# Minibinder substitutions against Anaeromicrobium precorrin-2 dehydrogenase

The surface that this 64-residue minibinder covers on precorrin-2 dehydrogenase from Anaeromicrobium spans a helix rich in basic residues, a stretch of loops and strands, and a helix bearing both lysines and glutamates.

Target sequence: MDKYYPIMVNIQNKRCIVIGGGKVALRKTKTLLKYGAKVTLVSPEIDEEIKKLFHKNKIEIIKRNYEYGDLEGATLAYIATDNEQVNELVLKESNSKNILVNCAKNPEDSDFIIPSSIKKGPLSISISTEGKSPMLAKKIKEDLELIFKDEYETFIEELGKIRKMAIDNIDDIKVRRELFKELVYGSLLDDFMDNDIDDLEDEMRRIYMKYKMGSNTKTHRKR

Starting binder sequence: GEVELLEILYTNKITNSQVVLVEYKGKEYEVAYELDDDGDPELIDMPYVEAVLDEIVEKTKEAQ

All structures and binding effects here are computed, and experiments would be needed to confirm them. Each mutant is made from and compared with the current lead, initially the starting binder.

## A to M at position 51

Binder loop residue A51 rests against target K105. Replacing it with methionine is predicted to improve binding. M51 keeps that contact and reaches target V24, A80, T81, D82 and A104, while binder P47 gains contact with target P107. The longer, flexible nonpolar chain probably fills space that alanine leaves empty. This mutant becomes the current lead.

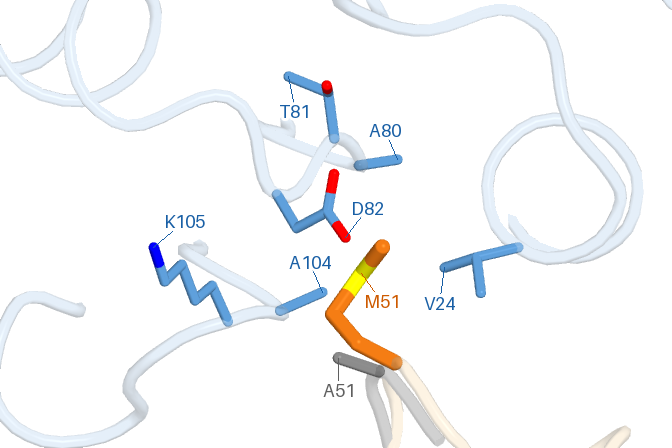
A to M at position 51, with the old side chain gray, the new one orange, and target V24, A80, T81, D82, A104 and K105 blue. Each close-up shows one of several predicted models, with close polar atoms joined by dashes; the text counts only contacts that most of the models share.

## Y to D at position 10 and M to Y at position 46

Y10, in the binder's first strand, grazes target M135 and K138, while binder loop residue M46 lies against target Y4, I113, E130 and G131. With both substitutions, the modelled interface improves.

D10 forms a salt bridge with target K138, which loses its contacts with binder S17 and A32. Y46 hydrogen-bonds to target Y4 and packs against it, P107, I113 and E130. Either the charge pairing or the aromatic ring and its hydroxyl could supply the gain. Both substitutions are carried forward.

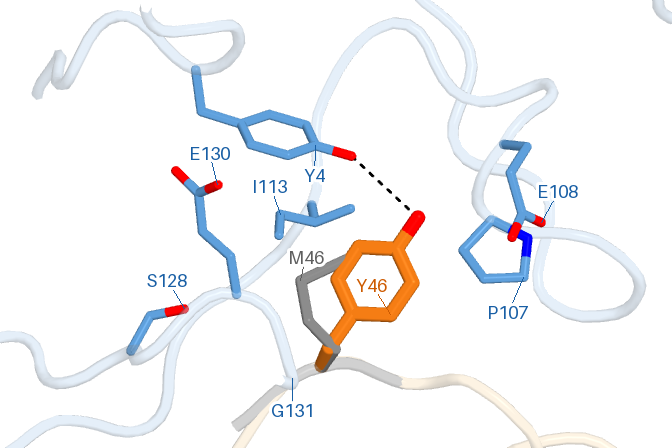
M to Y at position 46, beside target Y4, P107, I113 and E130.

## P to E at position 47

Binder loop residue P47 sits against target P107 and I113. Glutamate here is predicted to impair binding. E47 only brushes P107, and binder T15 loses its hydrogen bond to target E142, although binder I44 and Y48 gain contacts. Proline's rigid, nonpolar ring probably suits this patch better, and it stays.

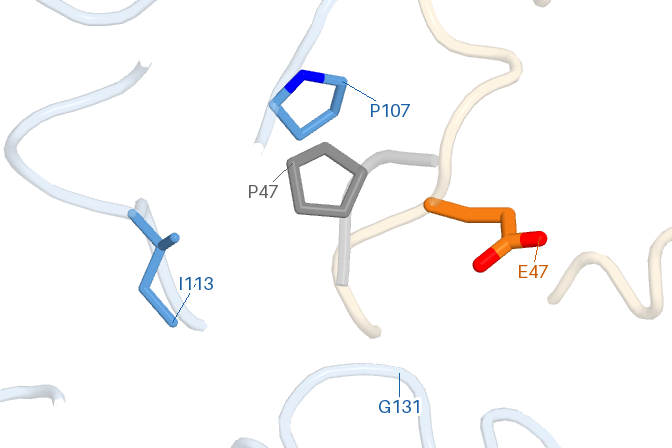
P to E at position 47, near target P107, I113 and G131.

## Y to R at position 48

Y48, in the same binder loop, contacts target G131. With arginine, predicted binding is essentially unchanged. R48 makes only glancing contact with target P107 and G131, suggesting that the ring's packing contributes little. The current lead is retained.

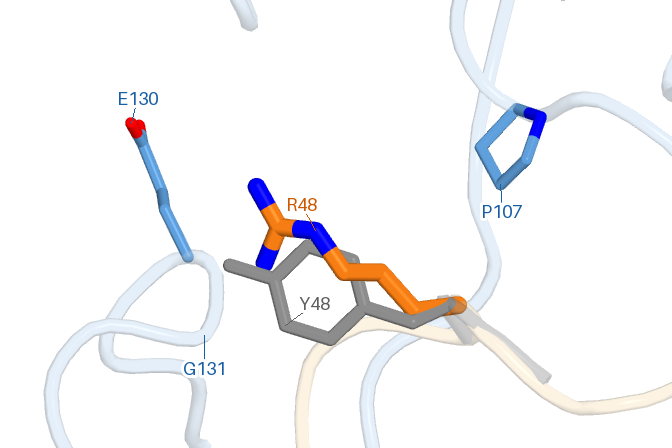
Y to R at position 48, near target P107, E130 and G131.

## Y to S at position 48

Serine replaces the same binder tyrosine next to target G131. The modelled interface fares about as well as before. S48 skims target P107, and binder Y46 loses its hydrogen bond to target Y4. Position 48 appears to tolerate both long and short side chains, but the current lead keeps tyrosine.

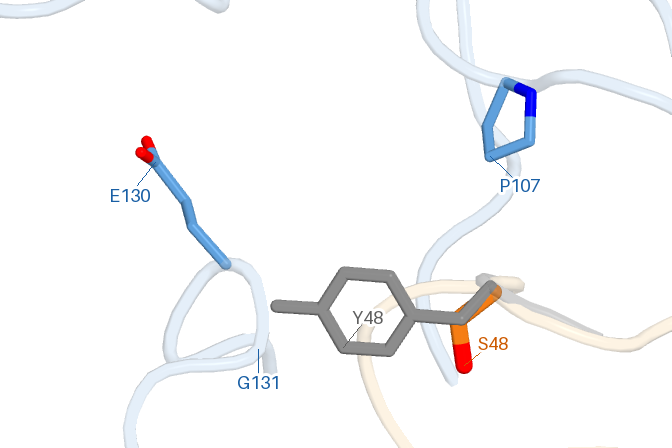
Y to S at position 48, with target P107, E130 and G131.

## M to D at position 51

Binder M51 nestles among target V24, A80, T81, D82, A104 and K105. With aspartate, the modelled interface deteriorates. D51 touches only K105, and new contacts from binder E50 to target R27 and K28 do not compensate. Like alanine, aspartate is probably too short to fill the site, and its charge may be unwelcome near target D82. M51 stays.

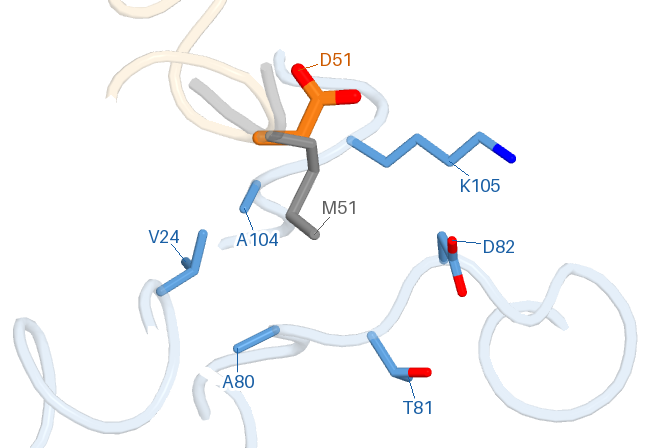
M to D at position 51, among target V24, A80, T81, D82, A104 and K105.

## N to D at position 12

N12, in the binder's first strand, touches and hydrogen-bonds to target E142. The aspartate mutant is predicted to impair binding and is set aside. D12 still touches E142 but loses the hydrogen bond. Exchanging a neutral donor for a negative charge probably introduces repulsion.

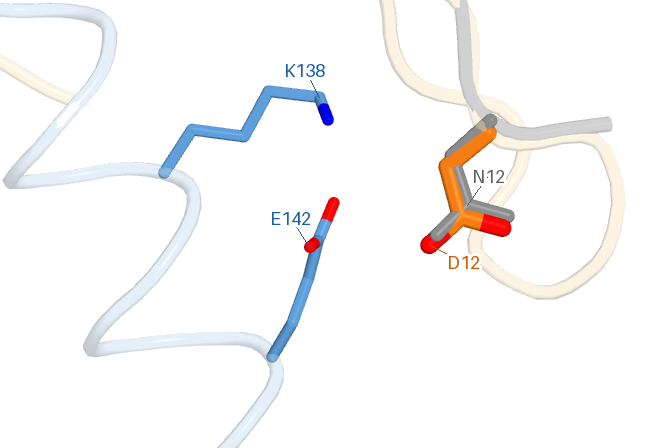
N to D at position 12, beside target K138 and E142.

## D to Y at position 45

Binder loop residue D45 hydrogen-bonds to target S128 and T129 and to the backbone of T129, E130 and G131, and also touches P134 and A137. With tyrosine, the modelled interface deteriorates sharply.

Y45 lies against target I113, E130 and G131 without those hydrogen bonds. Binder Y46 loses contact with target Y4 and P107, while binder Y48 picks up target P107 and E108. A bulky ring apparently cannot replace a compact carboxylate among the loop's hydrogen-bond donors. D45 is kept.

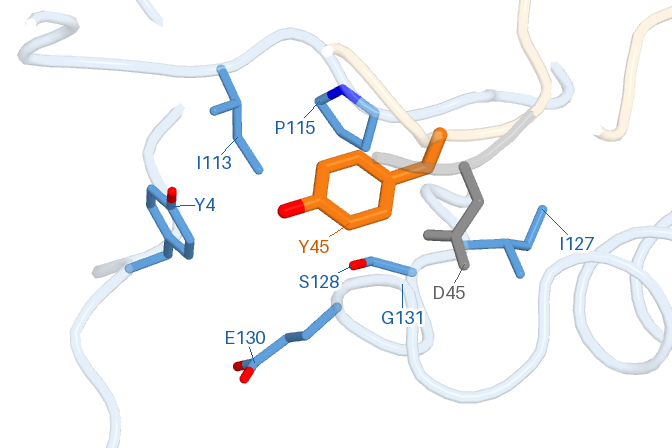
D to Y at position 45, near target I113, S128, E130 and G131.

## N to E at position 12 and E to G at position 42

Binder N12 hydrogen-bonds to target E142, while E42, in the binder's fourth strand, hardly reaches target S116. Together, these substitutions are predicted to impair binding. E12 puts a negative charge against E142, and G42 has no lasting target contact. Repulsion would agree with the D12 result, but glycine may also loosen the strand, so the cause remains unresolved. Neither is kept.

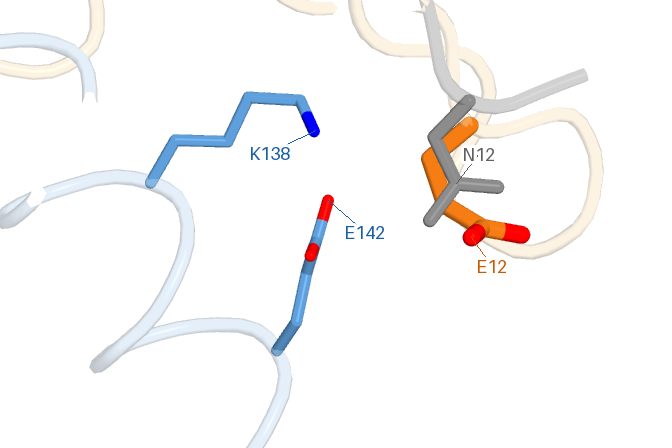
N to E at position 12, with target K138 and E142.

## V to Q at position 19

V19, in the binder's second strand, packs against target M135 and K138. Glutamine is predicted to impair binding greatly. Q19 keeps both contacts and adds a hydrogen bond to the M135 backbone. Binder A32 and I44 also gain contacts, but binder T15, S17 and E30 lose interactions with target E142, K138 and P134, respectively. The longer polar chain may disturb how the sheet sits, so V19 remains.

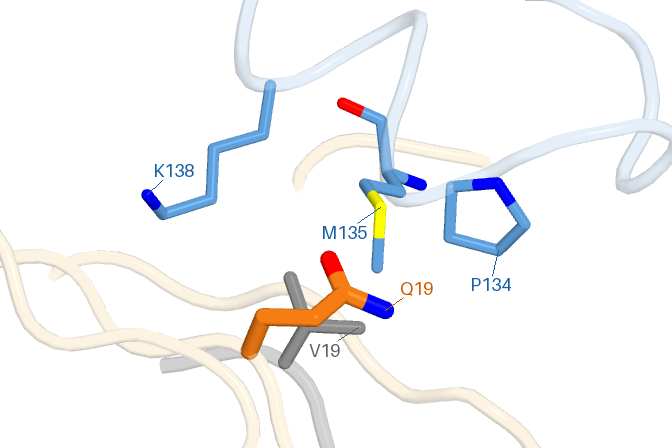
V to Q at position 19, beside target P134, M135 and K138.

## E to F at position 50

Binder loop residue E50 touches target V24 and A104 and forms a salt bridge with K28. The modelled interface deteriorates with phenylalanine. F50 leans on target V24 and K28, but this packing probably cannot repay the lost charge pairing. The current lead keeps E50.

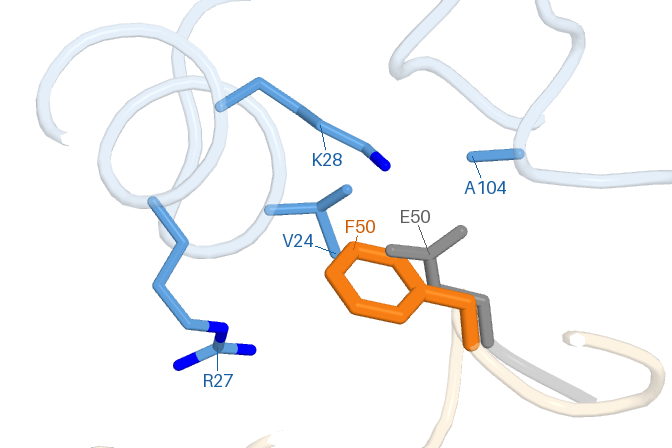
E to F at position 50, near target V24, R27, K28 and A104.

## D to F at position 45

Phenylalanine replaces binder D45, the hydrogen-bonding partner of the target loop from S128 to G131. This is predicted to impair binding severely, and the binder can no longer be placed reliably. As with tyrosine, added bulk and loss of the carboxylate are the likely causes. The mutant is dropped.

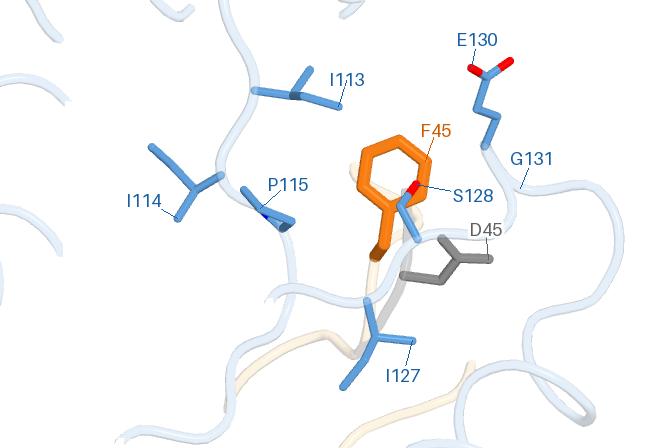
D to F at position 45, with target I113, S128, E130 and G131.

## A to F at position 32

A32, in the binder's third strand, touches target P134. With phenylalanine, the modelled interface deteriorates markedly. F32 additionally reaches target A137 and K138, but binder T15 and S17 lose their hydrogen bonds to target E142, and S17 parts from K138. The ring may wedge the sheet away from the target helix. Alanine stays.

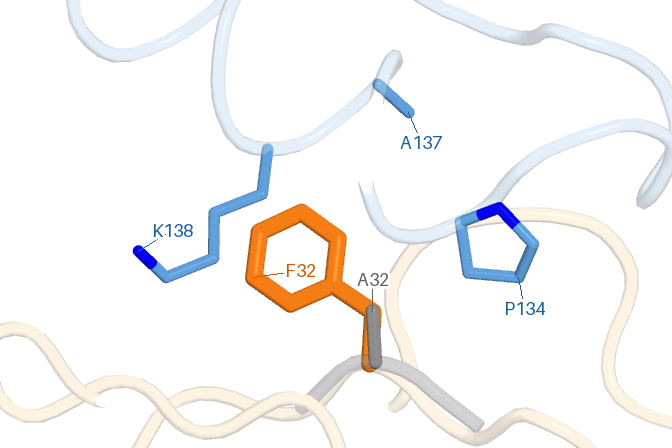
A to F at position 32, beside target P134, A137 and K138.

## E to P at position 42 and Y to L at position 46

Binder E42 grazes target S116, while binder Y46 hydrogen-bonds to target Y4 and also contacts P107, I113 and E130. The pair of substitutions is predicted to impair binding greatly, leaving no dependable bound arrangement. Proline could distort the fourth strand, or leucine could sacrifice the ring's interactions, but their effects cannot be separated. Both are discarded.

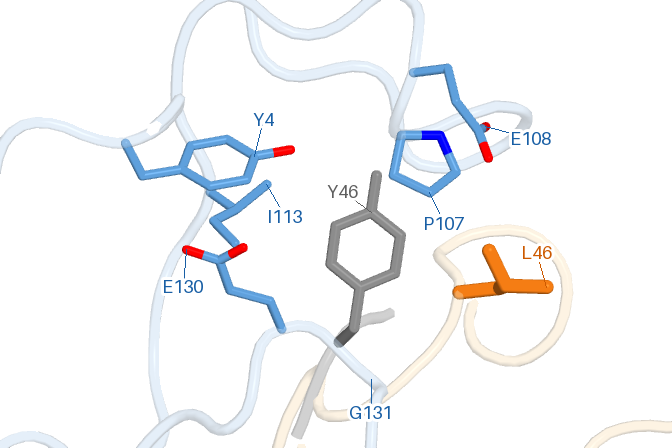
Y to L at position 46, overlaid on the current lead's pose near target Y4, P107, I113 and E130.

## P to D at position 41

P41, in the binder's fourth strand, rests on target R27. The modelled interface deteriorates severely with aspartate, and the binder's placement becomes uncertain. Although an acid might pair with arginine, proline's backbone constraint may matter more here. P41 is retained.

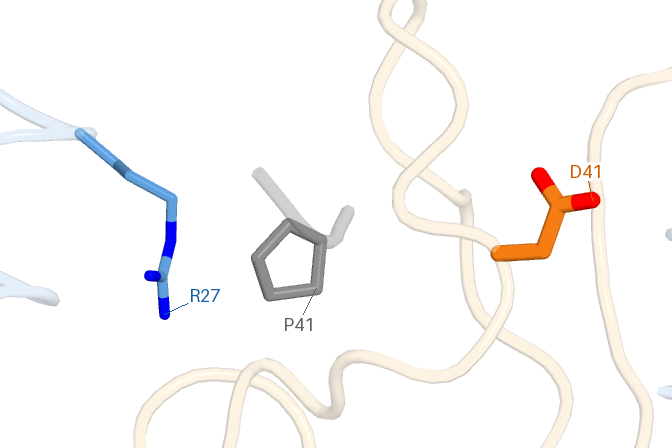
P to D at position 41, overlaid on the current lead's pose beside target R27.

## S to R at position 17

S17, in the binder's second strand, touches target K138 and hydrogen-bonds to E142. Arginine is predicted to improve binding. R17 lies along target K138, K141 and E142 and forms salt bridges with E142 and E145, while binder T15 gains packing against E142. Reaching these acids probably outweighs the nearby positive charge of K141. This mutant becomes the current lead.

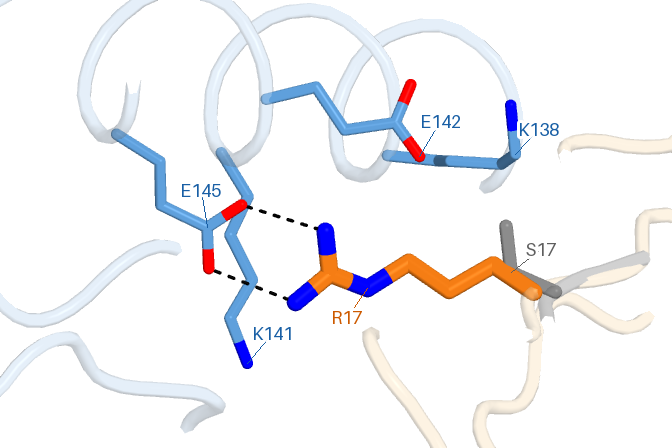
S to R at position 17, alongside target K138, K141, E142 and E145.

## E to V at position 30

E30, in the binder's third strand, contacts target P134 and hydrogen-bonds to the M135 backbone. With valine, the modelled interface deteriorates. V30 still touches P134, and binder I44 gains contact with target S116, but valine's side chain cannot accept the hydrogen bond. That loss is the likely cost, and E30 stays.

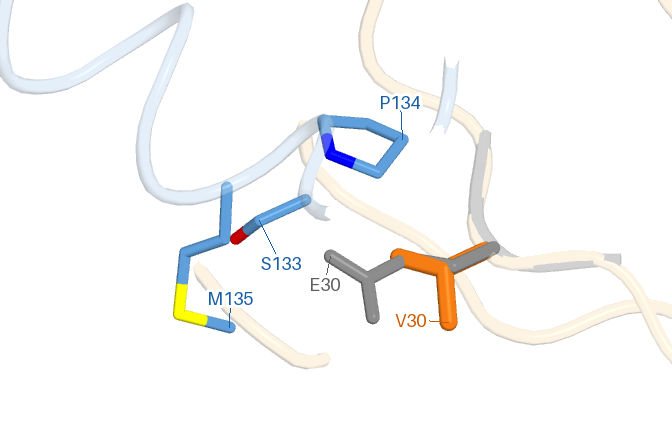
E to V at position 30, near target S133, P134 and M135.

## L to N at position 53

L53, in the binder's helix, has only marginal contact with target R27. Asparagine is predicted to impair binding drastically, and no reliable placement emerges. Target contacts do not explain this, though leucine may support the binder's own hydrophobic core. L53 is kept.

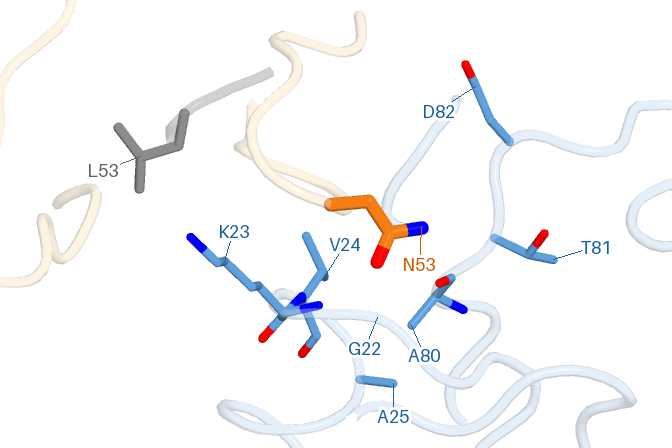
L to N at position 53, overlaid on the current lead's pose near target K23, V24, A80 and D82.

## The resulting design

The best design overall combines Y to D at position 10, S to R at position 17, M to Y at position 46 and A to M at position 51. Its predicted binding is greatly improved over the start, and its interface is modelled with confidence.

Final binder sequence: GEVELLEILDTNKITNRQVVLVEYKGKEYEVAYELDDDGDPELIDYPYVEMVLDEIVEKTKEAQ

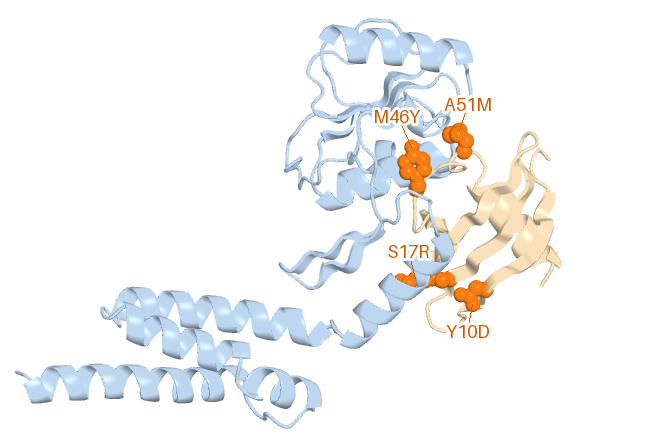
The final complex, with the target pale blue, the binder pale orange and the substituted side chains as orange spheres.

## What this target wants from a binder

The predictions favor a compact acid at binder position 45, hydrogen-bonded to the target loop from S128 to G131, and a long nonpolar chain at binder position 51, reaching target V24 and A80. They also favor matched polar partners: binder R17 with target E142 and E145, binder N12 with target E142, binder E50 with target K28, and binder E30 with the target M135 backbone. Binder D10 and Y46 are supported only as a pair, and position 48 appears tolerant.

On the binder, the models prefer small nonpolar residues at 19 and 32, prolines at 41 and 47, and leucine at 53. They argue against aromatic rings at 32, 45 and 50, acids at 12, and aspartate at 51. Extra contacts are not enough to improve predicted binding, as the bulkier residues at 19 and 32 illustrate.